Side-chain changes in a nanobody against a DinB-like protein

The target is a DinB-like domain-containing protein from Flavobacterium.

Target sequence: MSIQIINQLESALGETVALLSSFNEEQINKIPFEGSWTAAQVGRHLYKSEADIDQLFYAPAQPAGRQPDERAEGLKQILLDYSTKMKSPDFIIPEDMEFDKARLITSLAEANDKMLKAVSGTDLTDIAPLEDGNPLQGSTKLEVVHFITYHTMRHNHQINKIKEIVQ

Starting nanobody, numbered sequentially along the chain: QVQLQESGGGLVQAGGSLRLSCAASERIFDFHGMGWYRQAPGKEREFVATIFRLGILLYADSVKGRFTISRDNAKNTVYLQMNSLKPEDTAVYYCAAIEYRLGKEVYYWGQGTQVTVSS

Folding the sequences together gives this model.
């Protein structure tokens, strides 16, 4: 297990909360341009992607039979290339509504705490027990940590771009 | 008003296969998880398999390697593929939707479908 990626995860998760906190209530729900999510919607998407993910780390799993971080560099190259547009799975698309800032941030912080506790307390080298067709199928729990880290960093970049427009 | 309707049960010889389906009246992705439970006559309802919202899978030890839970979120349907069936698998199989309310798990149950495995 790489302590470095767990530190990066914690940093990325903390940055999301800090970024969202820096918007006032009007700004966090302001559409920066046609077709874009608001900053609140990005936060909601992250919540829907991560809520209850601690269950993945606690779930019984099978040995990988390979290096547990084998796929990490590929995930990093894909997710941290901010010049490319990426499609999210449709069912984690945030609702088309305004969100209460305090409740959004609280829910995300609570989900982050559960995730970090689970990551720190478990063996990450086993294959995550994921359904067929999941983009991460075949990944180790460690590679899922890498994914969450880079996915969060990508959305933090998006929130920063939104901030530049709505201020 | 969550409604769950199981189908696909029946009589099968040992070693055979069945596929159960559970149609839900609401979006299954919105629940904490969807699962299958079973109850043999005179016994307590026991866990079989769960698929959590993010696609995380759990199985009871007695069915690992033989049963596969899956779902189709667009059709609001959960499936249980049961292979290598044994007489011990004979039970009424219930679909469950699992929701959190105020920090507690709340279960919504279907009516059940009978699976009978003859030797």

All structures and binding effects described here are predicted, and none are measured.

The first candidate makes two changes in the binder's CDR2 loop, L54N and G55Y. In the prediction, this looks like a large step backward from the starting design, which remains the baseline. Binder L54 originally rests against target S49, E50 and I53, while binder G55 forms a backbone-to-backbone hydrogen bond with target E131. The variant has no reliable bound pose. Lost hydrophobic packing or crowding by tyrosine could be responsible.

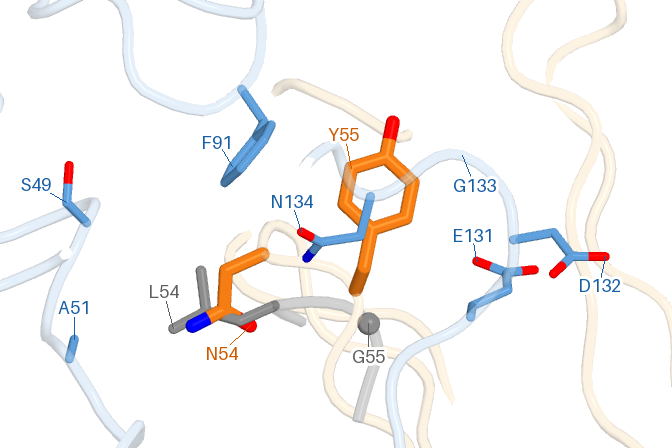
L54N and G55Y near target S49, F91, E131 and N134, with old side chains gray, new ones orange and target residues blue. Each close-up shows one of several predicted models, with close polar atoms joined by dashes; the description keeps to bonds found in a majority of the models.

The next candidate carries R53G, and modelling places it below the baseline. The arginine donates hydrogen bonds to the backbone of target K48 and A51, whereas glycine only grazes target F91. Binder F29 and L54 pick up other contacts, but these apparently do not make up for the loss.

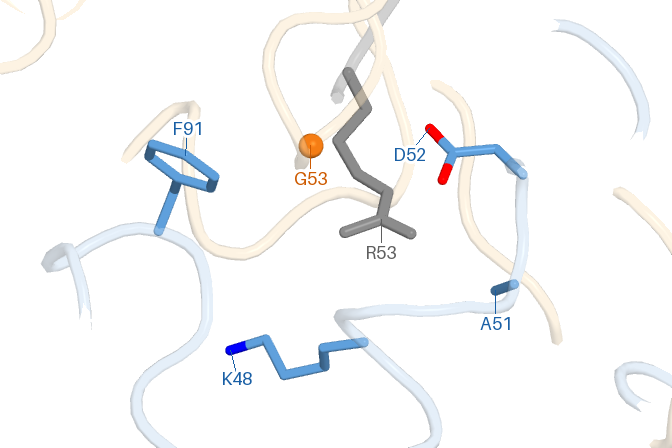
R53G with target K48, A51, D52 and F91.

Once I51P is in the sequence, predicted affinity is far lower. Binder I51 lies against target E131, and with proline the complex cannot be modelled confidently. Proline restricts the backbone and lacks an amide hydrogen, so it may distort the start of CDR2.

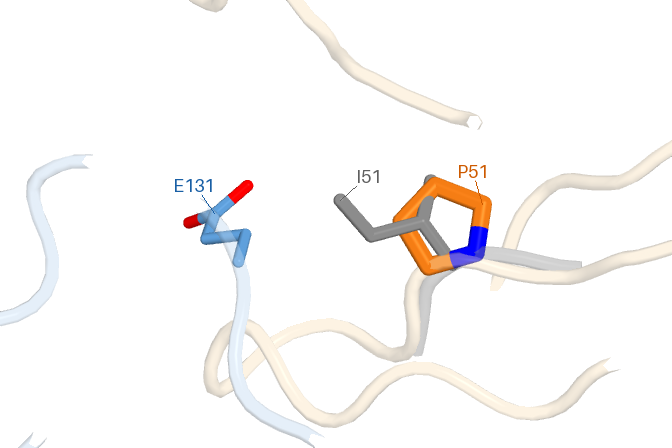
I51P with target E131.

Here F52L and G55L together lower predicted binding sharply. In the baseline, binder F52 leans on target Q55 and binder G55 pairs with the backbone of target E131. No convincing pose remains afterward. Both candidates that replace G55 have fared badly, suggesting little room for a side chain, although neither isolates that change.

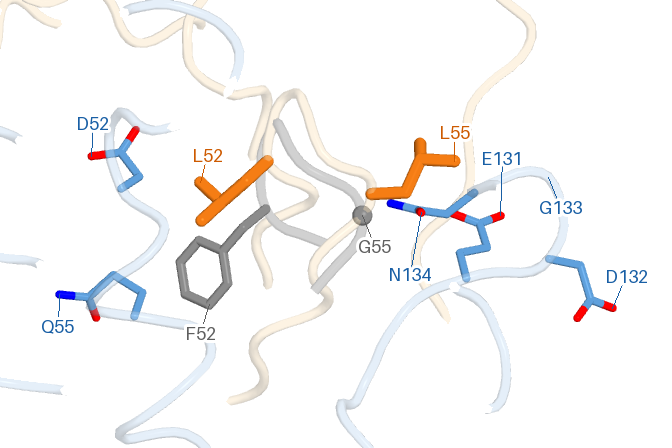
F52L and G55L with target D52, Q55, E131 and N134.

The F52A variant is expected to bind on par with the baseline and is not kept. Alanine retains only a trace of the ring's contact with target Q55, so that packing seems dispensable. This points toward G55L as the problem in the previous pair, though leucine and alanine need not behave alike at binder position 52.

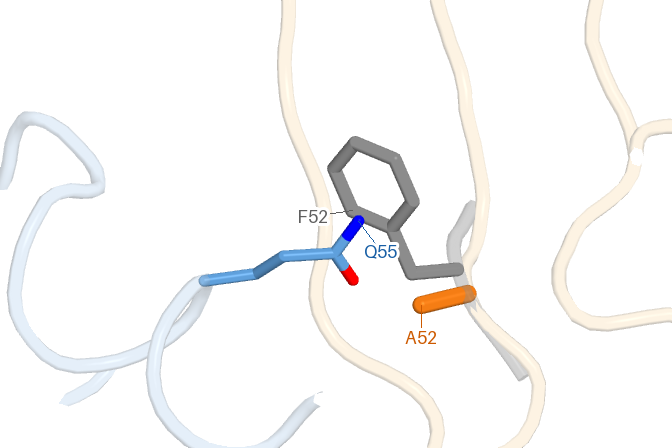
F52A with target Q55.

For H32K, in CDR1, predicted binding improves, and this candidate becomes the baseline. The histidine packs against target D52 and hydrogen-bonds to it, while the lysine merely brushes target Q55. These contacts do not explain the gain, although a positive charge near the acidic D52 could help.

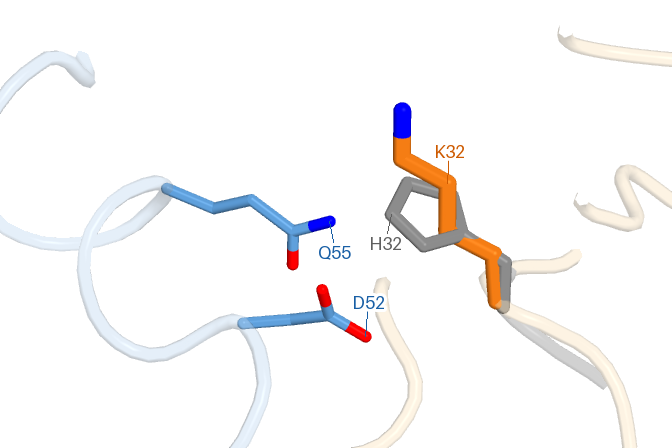
H32K with target D52 and Q55.

The candidate combining F29L and K32I looks like a wash in the prediction, so the baseline stays. Leucine takes over the phenylalanine's packing against target F91. Isoleucine, like the lysine it replaces, makes only glancing contact, here with target D52 and Q55. Either both changes matter little in this setting or their effects cancel.

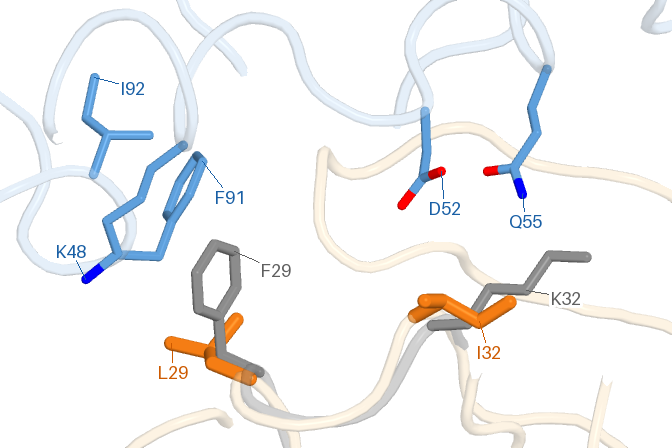
F29L and K32I with target D52, Q55, F91 and I92.

Modelling L54I with Y100F places the pair below the baseline. Binder I54 keeps the leucine's packing with target S49 and I53, adding contact with target F91 and a backbone hydrogen bond to target N134. In CDR3, F100 gives up the tyrosine's faint contact with target D52. Meanwhile, binder R53 loses its hydrogen bonds to target K48 and A51. That loss may outweigh the gains, as it appears to with R53G, but it cannot be assigned to either change alone.

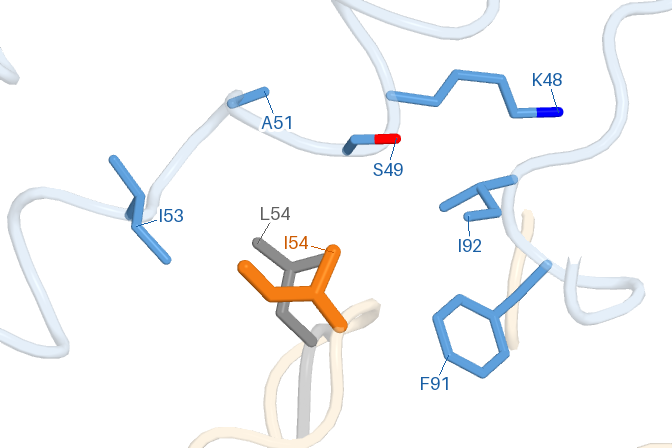
L54I with target K48, S49, A51, I53 and F91.

With G55R and I56E in place, expected affinity is far lower. In the baseline, binder G55 bonds to the backbone of target E131 and binder I56 nestles against target Q55 and L56. The variant cannot be placed with confidence. Arginine may crowd the backbone pairing, and glutamate brings a charge to a partly hydrophobic surface, so either could do harm.

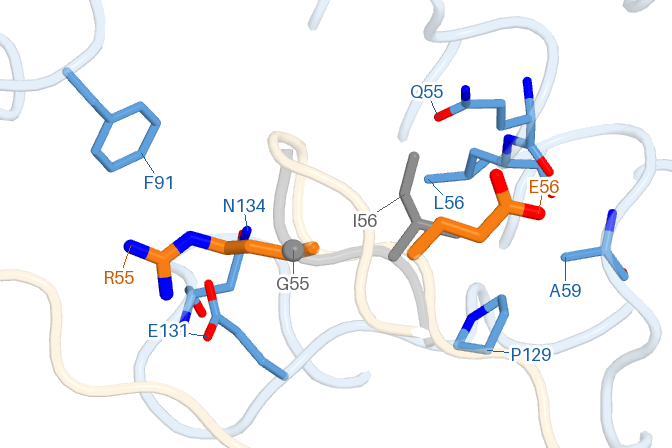
G55R and I56E laid onto the baseline's pose, with target Q55, L56, P129 and E131.

Here L57T greatly reduces predicted binding. Binder L57 makes a backbone hydrogen bond with target P129 and packs along the target loop from P129 to E131. Threonine yields no dependable pose. It has the same backbone groups, so the likely trouble is its shorter, polar side chain, which would cover that loop less well.

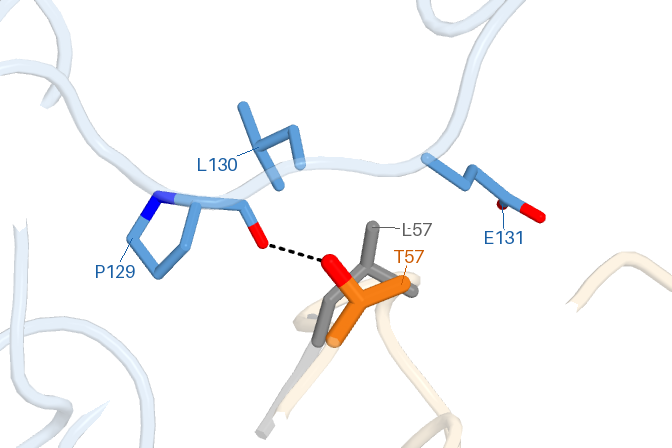
L57T with target P129, L130 and E131.

The variant with F29A and L57K is expected to bind much more weakly than the baseline. It replaces the ring that meets target F91 and the leucine lying along target P129 to E131, and its placement becomes uncertain. Given the threonine result, losing L57 is a plausible cause, though F29A may contribute.

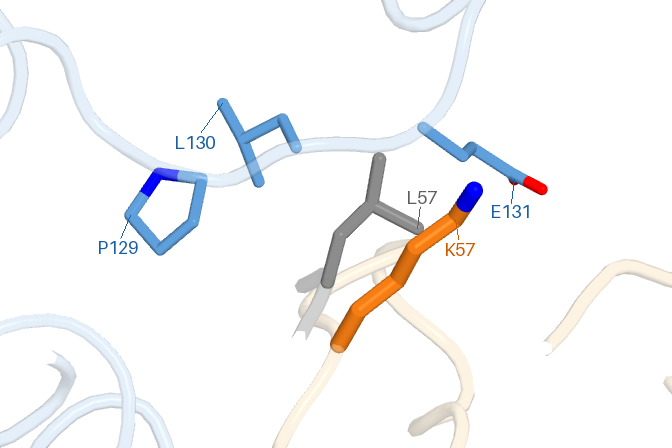
L57K with target P129, L130 and E131.

For Y100R, computed binding improves, and the change joins H32K in the baseline. Where tyrosine hardly reaches target D52, arginine forms a salt bridge with it. Binder K32 also settles against D52, and binder L54 against target F91. The arginine sits near the like charge of target K114, but the new attraction appears to outweigh any repulsion.

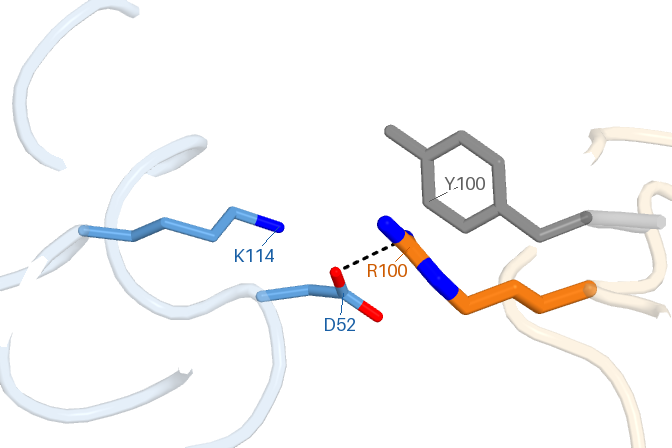
Y100R with target D52 and K114.

The candidate pairing F29L with L58N looks like an improvement in the prediction, and both changes enter the baseline. Binder L29 preserves the packing against target F91. Binder L58 touches target A59 and P60, while asparagine keeps only A59. The contacts offer no clear reason for the gain. F29L has appeared in a neutral pair, which hints at a role for L58N, but neither is tested alone.

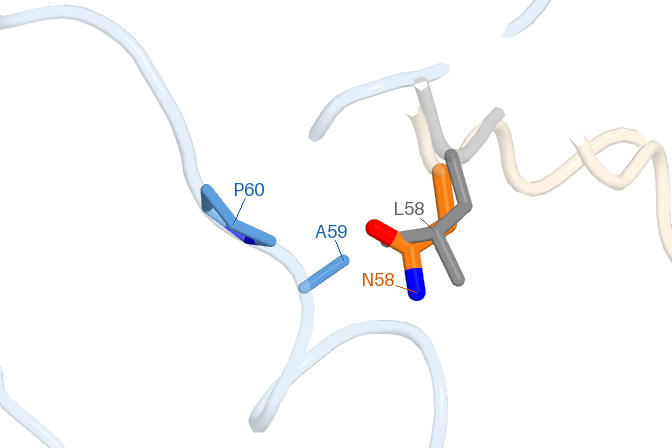
L58N with target A59 and P60.

Modelling places R53D far below the baseline. The arginine hydrogen-bonds to the backbone of target K48 and packs against target K48 and F91, whereas aspartate holds no lasting contact. Aspartate is short and, when charged, cannot donate a hydrogen bond to a carbonyl. Its charge may also be unwelcome near target D52.

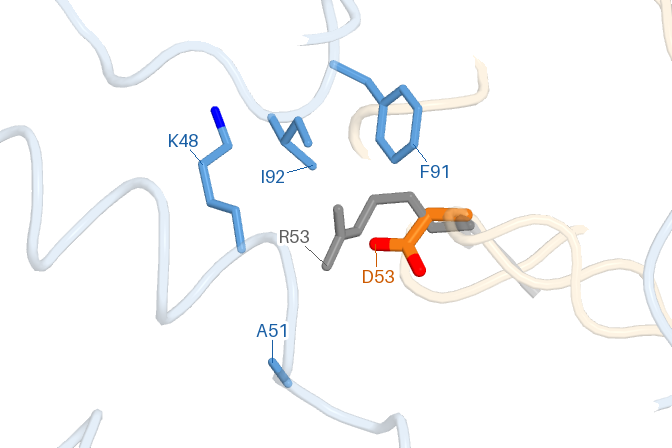
R53D with target K48, A51, F91 and I92.

Once I56L is introduced, predicted affinity drops steeply. Both side chains meet target Q55 and L56, but leucine trades contact with target I53 for target P129. Isoleucine branches closer to the backbone and may fit this spot better, although so modest a shift does not fully explain so large a loss.

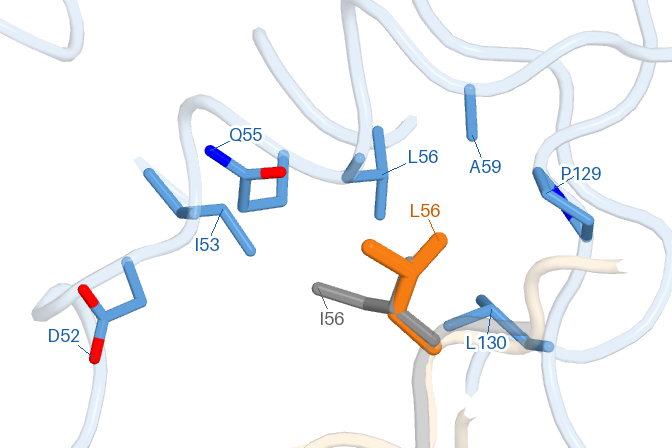
I56L with target I53, Q55, L56 and P129.

Here K32A and L102G together lower predicted binding and are not kept. In this baseline, binder K32 packs against target D52 and forms a salt bridge with it, while alanine only skims target D52 and Q55. Binder R100 gains a salt bridge with target D54, apparently without compensating. Losing the lysine is a plausible cause. Binder position 102 has no stable target contact before or after, but glycine there might loosen CDR3.

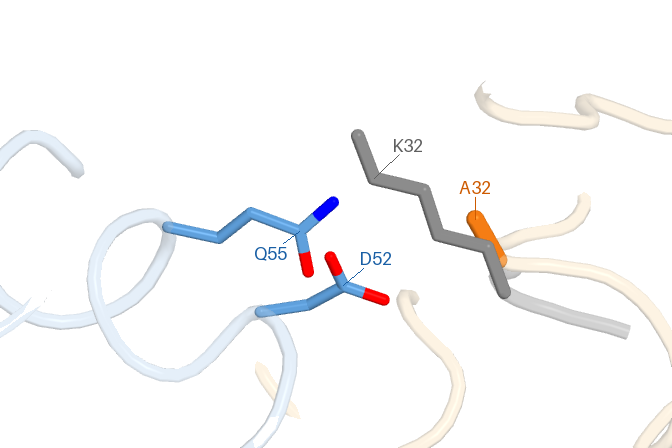
K32A with target D52 and Q55.

The best design overall carries F29L, H32K, L58N and Y100R. It is predicted to bind far better than the start, and its interface is modelled with confidence.

Final sequence: QVQLQESGGGLVQAGGSLRLSCAASERILDFKGMGWYRQAPGKEREFVATIFRLGILNYADSVKGRFTISRDNAKNTVYLQMNSLKPEDTAVYYCAAIERRLGKEVYYWGQGTQVTVSS

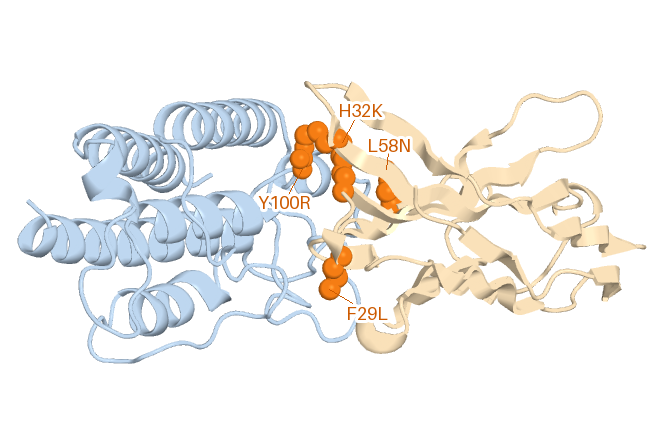
The whole final complex, with the target pale blue, the binder pale orange and the side chains that differ from the start as orange spheres.

The predictions favor a binder whose CDR2 carries the interface. Arginine at binder position 53 reaches the backbone of target K48, and leucine at binder position 54 packs against target S49 and F91. Binder I56 fits against target I53, Q55 and L56. Binder G55 and L57 pair with the backbone of target E131 and P129, with the leucine side chain covering that loop. Binder I51 and R71 also hold target E131, through packing and a salt bridge respectively, though R71 is never varied.

Around this core, the predictions favor long, positively charged side chains at binder positions 32 and 100, facing target D52. Leucine suffices at binder position 29, asparagine is accommodated at 58, and 52 does not seem to need a ring. The changes to avoid in the binder are proline at 51, glycine or aspartate at 53, even the conservative leucine at 56, and polar replacements at 57. Bulky side chains at 55 and replacements for L54 also look unfavorable, although that evidence comes only from paired changes.